User: The target is caspase-1 from Nototheniidae, and the binder is a nanobody, each numbered sequentially along its chain.

Target: MGNVPENVPAEDEIPAEDRVPAEDRVPGGDRMPADQRLSGSVRTQFIDRVSQAVLDQLLDKLLEREAITYSEMTSARVKPQFEKAREVVDTVQRKGAAACRVLIDALREIDPYLYRELDLS

Starting nanobody: DVQLVESGGGLVQPGGSLRLSCAASESSISGYLMAWYRQGPGEQRELVAVILTGGKTKYADSVKGRFTISRDNAKNMVYLLMSNLRPEDTAVYYCNRLSGGPWGQGTQVTVSS

Modelled complex:
């Protein structure tokens, strides 16, 4: 009853952190790395649905958090909407999960409706 | 909505220097990434310098080492110090938020002997 079973190895066998990066364990996609959360149909829907105005704000946030370089930002910013969206998501994908996390967090701040519709929460 | 007034342009010889000013009103600049753009004759407007909210700066390769962007949030001002000017720097210069917004009239910089 009271003094058991502190030596229960079972709950220590698979640390939750091994499956998901620590910064991704909090609400909103805790169990999947950020680069996986942006793949497949999520990537396609992001490209099809994100507005030009939201994309420009996302680029600002990505540059501020140094998730992308100046060159990457200017290359994407000059493109028309769908090419810009594709370049934004593909650039952070190439740079890895930390950059993808910055994009997802920025989207939640800037367009919480699209963030929810993409099931990123 | 922010209103932006650029000033400080003029005629200068190659190798010379100019300091451009951008006075913002109606809204504070302090939460925004600010930028200078330029548009030469028959050209599209191009980004030349960015200053982040924390003061870090980024530059186009064509102006790196010659131009310096700065900001004074308390005075709601952005500046562009241009040195070692070249004829290719001839353009109308504009400031704006990096995310966009209404454009001002710009200030003409002409580099000519």
């Amino acid at each position: 009853m009271g003094n058991v079973p502190e030596n229960v190895p079972a709950e220590d066998e698979i640390p939750a952190e091994d499956r998901v990066p620590a910064e991704d364990r909090v609400p909103g996609g805790d169990r999947m790395p950020a680069d996986q959360r942006l793949s497949g149909s999520v990537r396609t829907q992001f490209i099809d649905r994100v507005s030009q105005a939201v994309l420009d704000q996302l680029l600002d946030k990505l540059l501020e958090r140094e998730a992308i370089t100046y060159s990457e930002m200017t290359s994407a910013r000059v493109k028309p909407q769908f090419e810009k969206a594709r370049e934004v998501v593909d650039t952070v994908q190439r740079k890895g999960a930390a950059a993808c996390r910055v994009l997802i967090d920025a989207l939640r701040e800037i367009d919480p409706y699209l963030y929810r519709e993409l099931d990123l929460s | 909505d922010v209103q932006l007034v650029e000033s400080g342009g003029g005629l200068v010889q190659p190798g010379g220097s100019l300091r451009l000013s951008c006075a913002a009103s109606e809204s504070s600049i302090s939460g925004y990434l600010m930028a200078w753009y330029r548009q030469g004759p028959g050209e599209q407007r191009e980004l030349v310098a960015v200053i982040l909210t924390g003061g870090k700066t980024k530059y186009a390769d064509s102006v790196k080492g010659r131009f310096t962007i700065s900001r004074d949030n308390a005075k709601n001002m952005v500046y562009l110090l241009m040195s070692n000017l070249r004829p290719e720097d001839t353009a109308v210069y504009y400031c704006n938020r990096l995310s966009g917004g209404p454009w001002g009239q710009g200030t003409q910089v002409t580099v000519s002997s």

Advisor: Every structure and binding outcome here is computed rather than measured.

User: How would you describe the impact of the nanobody swaps Y59V and L98D on binding?

Advisor: Negative, the predictions suggest. In CDR3, Leu98 rests against target Asp60, Met73 and Arg77, while Tyr59 only grazes target Tyr70. The variant has no reliable pose, but aspartate plausibly sacrifices hydrophobic contact and repels Asp60. The starting design remains the parent.

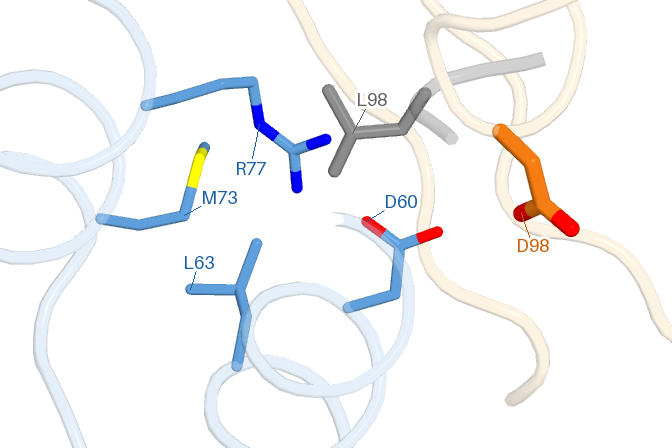
L98D overlaid on the parent's pose near target Asp60, Met73 and Arg77, with the old side chain gray, the new one orange and target residues blue. Dashes in these pictures mark polar contacts in a single prediction; the text follows the consensus of the predictions, so the two can differ.

User: Is the L33W, L52F, S99E variant a poorer binder than the parent?

Advisor: Yes, it is predicted to be poorer. Leu33 and Leu52 both touch target Glu64, and Ser99 makes a backbone hydrogen bond with target Asp60. The new contacts are uncertain; the rings may crowd the target helix, and glutamate brings like charges together.

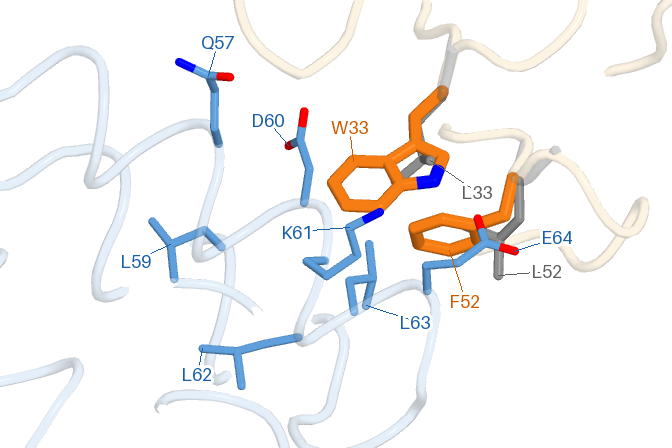
L33W and L52F overlaid near target Asp60, Leu63 and Glu64.

User: Do L33H and T53S make the nanobody less effective at binding?

Advisor: Yes, less effective in the predictions, with no dependable pose. Thr53 in CDR2 hydrogen-bonds to target Glu64. Serine keeps the hydroxyl but loses a methyl that may orient it, while histidine makes position 33 more polar.

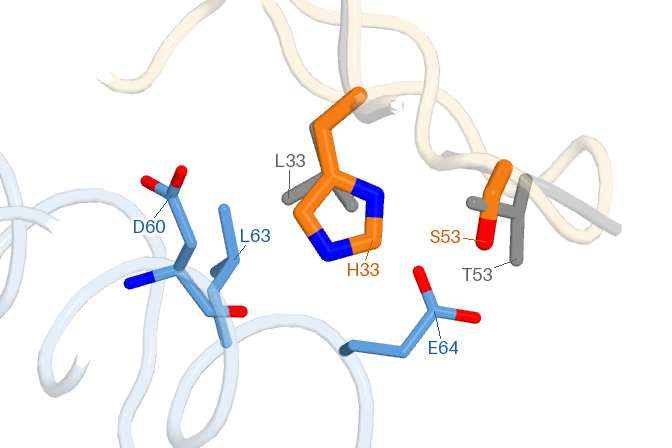
L33H and T53S overlaid near target Asp60, Leu63 and Glu64.

User: What's the binding outcome of T53Y, K56N and S99H?

Advisor: A predicted reduction. The variant cannot be placed confidently, but it lacks both Thr53's small hydroxyl-bearing side chain and the charge behind Lys56's salt bridge to target Glu66. Either loss could matter, as could histidine's bulk.

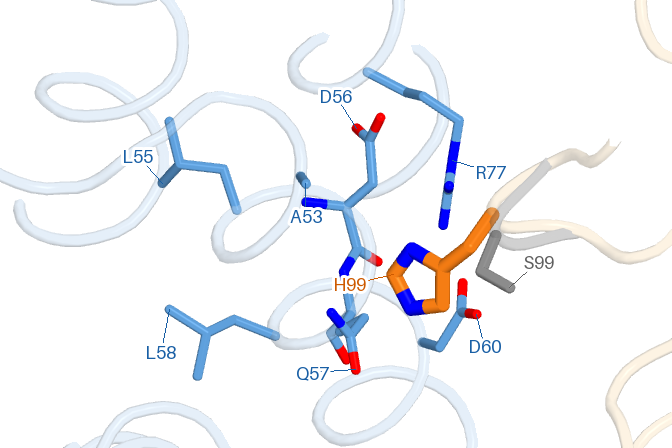
S99H overlaid near target Asp56, Gln57 and Asp60.

User: How would you describe the impact of L52Y, Y59F and L98F?

Advisor: Negative, going by the predictions. Leucines that lie against target Glu64 and Met73 become rigid rings, which may fit less well. With no trustworthy pose, no single swap can be blamed.

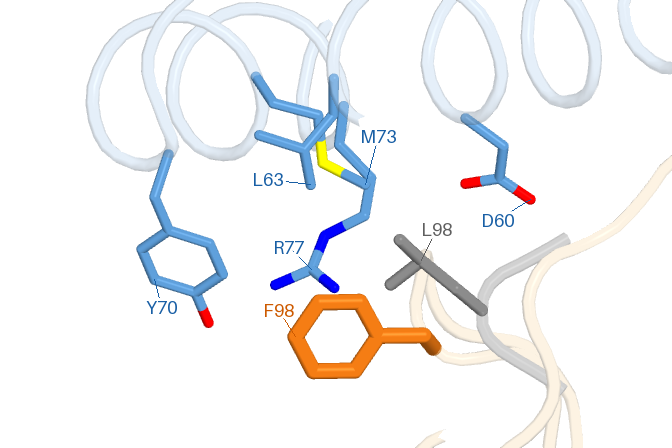
L98F near target Asp60, Met73 and Arg77.

User: Is the Y59S, S99E variant a poorer binder?

Advisor: Yes, it is expected to be poorer, and its pose is unresolved. Glutamate may be repelled by target Asp60, Ser99's partner. Tyr59 hardly meets the target, though it could support the nanobody's own fold.

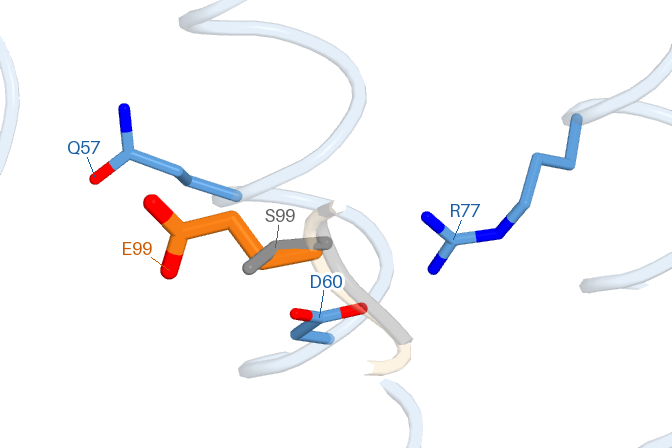
S99E overlaid near target Gln57, Asp60 and Arg77.

User: Do T53V and S99I render the binder less effective?

Advisor: Yes, less effective as modelled. Valine has threonine's shape but no hydroxyl to offer target Glu64, and isoleucine brings hydrophobic bulk toward target Asp60. Both seem ill suited to acidic neighbours, though no clear pose emerges.

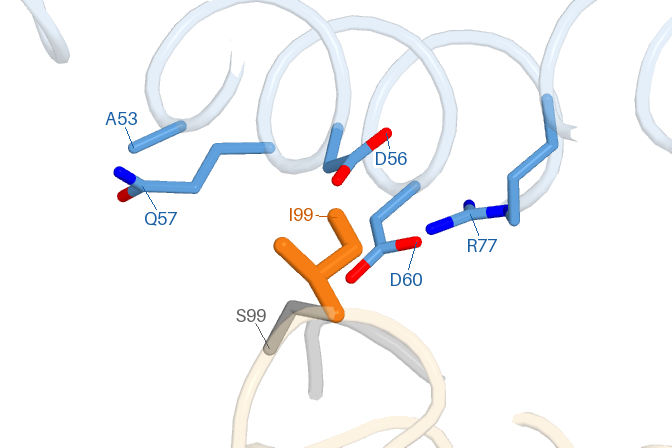
S99I overlaid near target Asp56, Asp60 and Arg77.

User: What's the binding outcome of S28T, L52S and K58Y?

Advisor: A computed reduction, without a settled pose. Ser28 has no lasting target contact, so likelier causes are losing Leu52's packing on target Glu64 or disturbing Lys58's fit against target Tyr70.

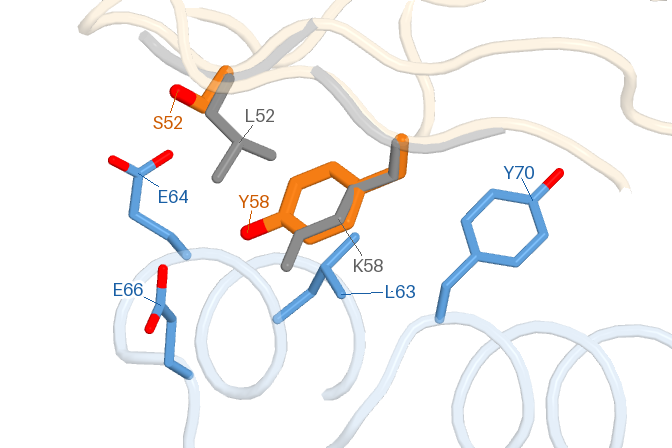
K58Y and L52S overlaid near target Leu63, Glu64 and Tyr70.

User: How would you describe the impact of S28T, L33I and G54R?

Advisor: Strongly positive, the predictions say. Gly54 only brushes target Glu64, whereas Arg54 forms a salt bridge with it, and binder Lys56 gains packing against target Glu66. Ile33 keeps the contact with target Asp60 but leaves Glu64, and Thr28 makes no steady contact. Added positive charge at an acidic patch is an appealing explanation, though this round does not isolate it. All three swaps enter the new parent.

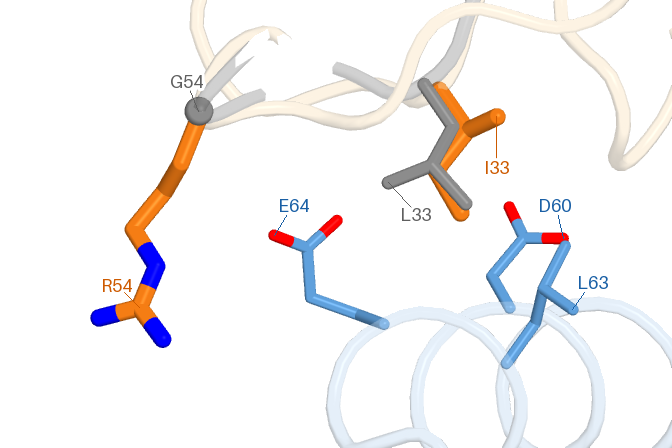
L33I and G54R near target Asp60, Leu63 and Glu64.

User: Is the I33K, T53H variant a poorer binder than this parent?

Advisor: Yes, far poorer by prediction, with no credible pose. Ile33 packs against target Asp60, and Thr53 both touches and hydrogen-bonds to target Glu64. Larger side chains may spoil that fit, even when lysine offers a complementary charge.

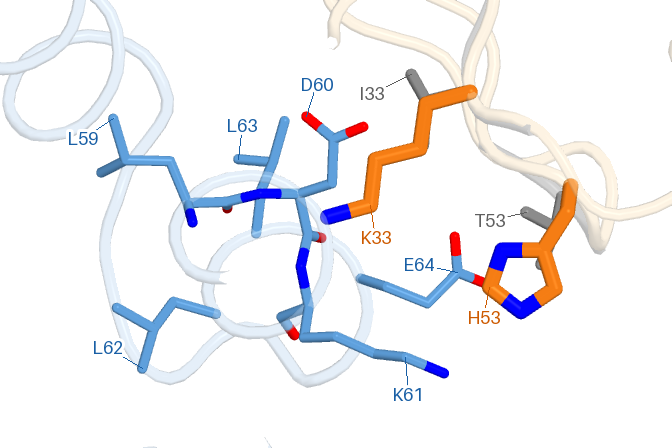
I33K and T53H overlaid near target Asp60, Leu63 and Glu64.

User: Do I33L and K58A make the binder less effective?

Advisor: Yes, much less effective in the predictions. Lys58 lies against target Leu63 and Tyr70, which alanine is probably too short to span. The pose is uncertain, and restoring Leu33 may also contribute.

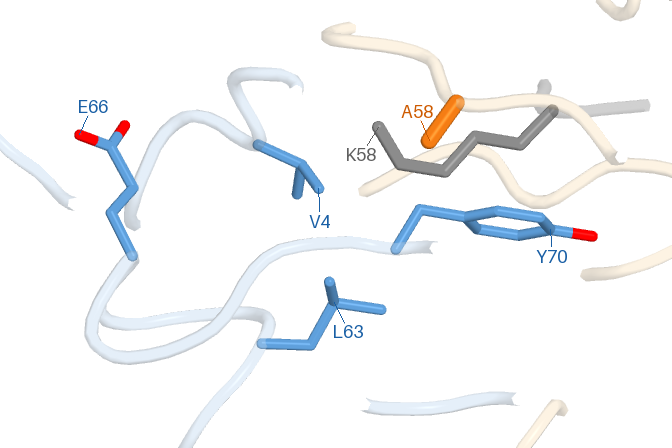
K58A near target Leu63, Glu66 and Tyr70.

User: What's the binding outcome of L52V with K58N?

Advisor: A predicted reduction. Val52 preserves the contacts with target Leu63 and Glu64, but Asn58 touches only target Tyr70, losing Leu63. This hints that position 58 needs more nonpolar reach.

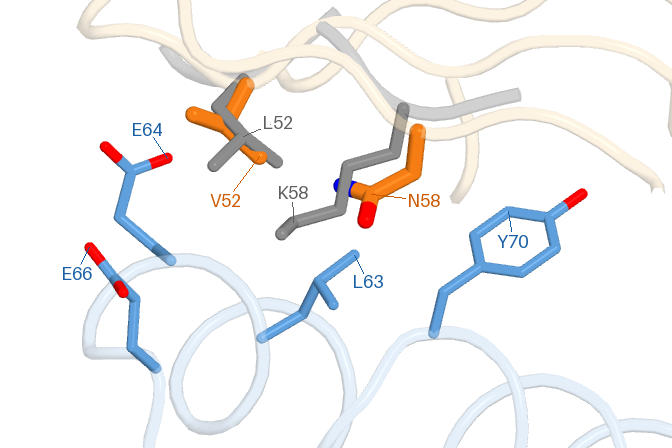
K58N and L52V near target Leu63, Glu64 and Tyr70.

User: How would you describe the impact of I33V, Y59L and L98G?

Advisor: Strongly negative, as computed, with no reliable placement. All three side chains shrink. Glycine removes the leucine resting on target Met73 and Arg77 and may loosen CDR3, while valine offers target Asp60 less surface.

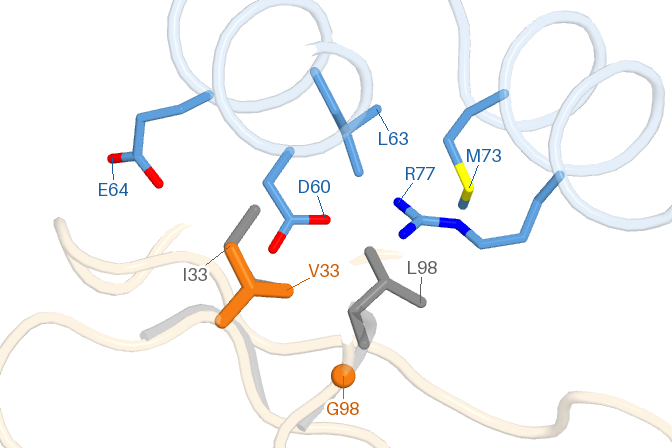
L98G and I33V overlaid near target Asp60, Met73 and Arg77.

User: Is the K58I, Y59V variant a poorer binder?

Advisor: Yes, it is modelled as poorer. Ile58 keeps target Tyr70 but misses Leu63, Val59 loses its light touch on Tyr70, and binder Lys56 stops packing against target Glu66. Hydrophobicity alone may not suffice at position 58.

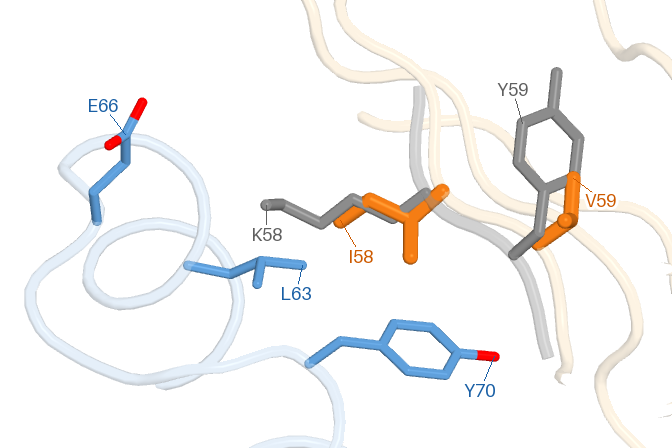
K58I and Y59V near target Leu63, Glu66 and Tyr70.

User: Do K58L and Y59F render the binder less effective?

Advisor: No, it is predicted to be more effective, and becomes the parent. Leu58 meets target Leu63 and Tyr70 just as lysine does, and Phe59 still only skims Tyr70, so the contacts alone do not explain the gain. Leucine may cover this hydrophobic patch without the cost of partly burying a charge.

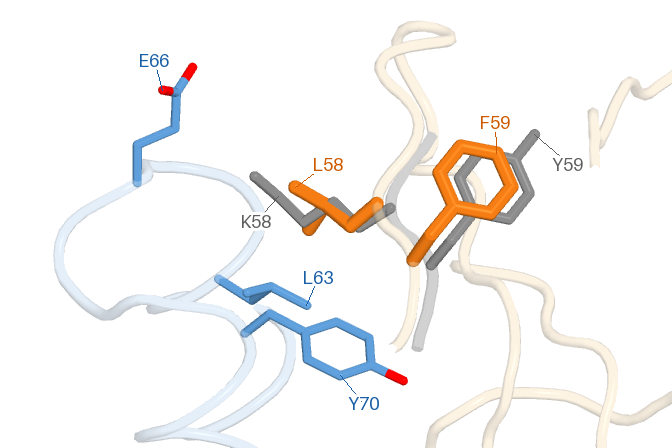
K58L and Y59F near target Leu63, Glu66 and Tyr70.

User: What's the binding outcome of L58W with S99H?

Advisor: A large predicted reduction, leaving no convincing pose. Tryptophan may be too big for Leu58's place by target Leu63 and Tyr70. Alternatively, histidine may fit badly where Ser99 lightly touches target Asp56, Asp60 and Arg77.

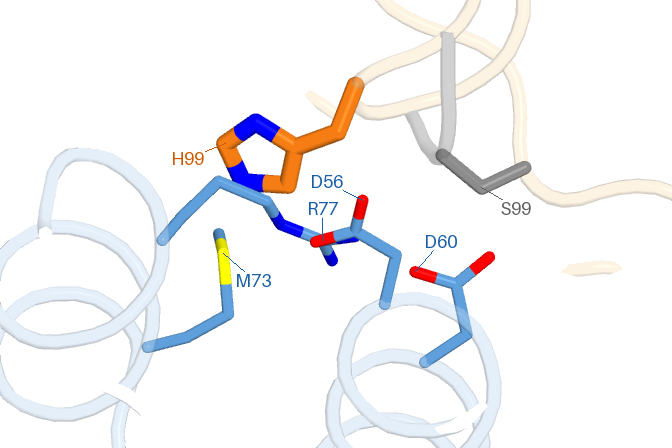
S99H overlaid near target Asp56, Asp60 and Arg77.

User: How would you describe the impact of L58F and S99Q?

Advisor: Positive, according to the predictions, and both swaps carry forward. Phe58 retains target Leu63 and Tyr70. In place of serine's glancing contacts, Gln99 packs against target Asp56 and makes a backbone hydrogen bond with Asp60. A flexible, neutral amide may suit these acids, but the pose also shifts, so the credit cannot be divided.

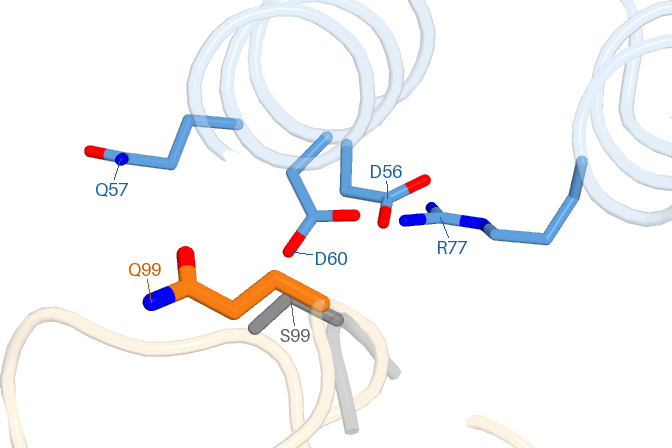
S99Q near target Asp56, Gln57, Asp60 and Arg77.

User: Is the T53N, Q99G variant a poorer binder than the parent?

Advisor: Yes, it is expected to be far poorer, and its pose is undetermined. Glycine removes the side chain touching target Asp56, and asparagine may not reproduce Thr53's hydrogen-bond geometry with target Glu64. The parent stays.

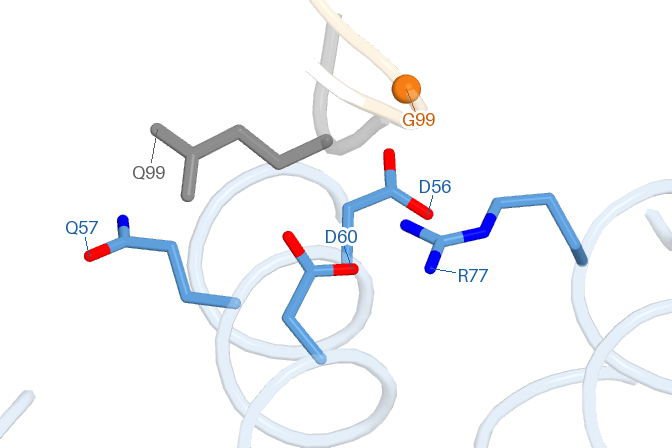
Q99G overlaid near target Asp56, Gln57, Asp60 and Arg77.

User: Which design is best overall?

Advisor: The one carrying S28T, L33I, G54R, K58F, Y59F and S99Q. It is predicted to bind far better than the start, with a confidently modelled interface.

Final nanobody: DVQLVESGGGLVQPGGSLRLSCAASESTISGYIMAWYRQGPGEQRELVAVILTRGKTFFADSVKGRFTISRDNAKNMVYLLMSNLRPEDTAVYYCNRLQGGPWGQGTQVTVSS

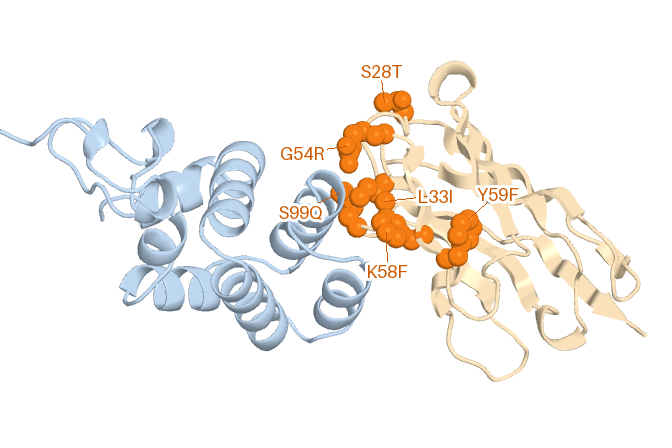
The final complex, with the target pale blue, the binder pale orange and side chains that differ from the start as orange spheres.

User: What does this target want from a binder?

Advisor: The predictions favor a CDR2 that meets the target's acids with hydrogen bonds and positive charge: Thr53 and Arg54 at target Glu64, and Lys56 at target Glu66. They also favor nonpolar cover for target Leu63 and Tyr70, supplied by Val50, Leu52 and a leucine or phenylalanine at 58 that reaches both. Around target Asp60, they favor aliphatic Ile33 and Leu98, the latter extending to target Met73 and Arg77, and neutral, polar Gln99, which reaches target Asp56.

They disfavor acids at binder positions 98 and 99, glycine at either, rings at 33 or 52, short side chains at 58, and replacing Thr53. Because those swaps all come in combinations, each caution is an inference.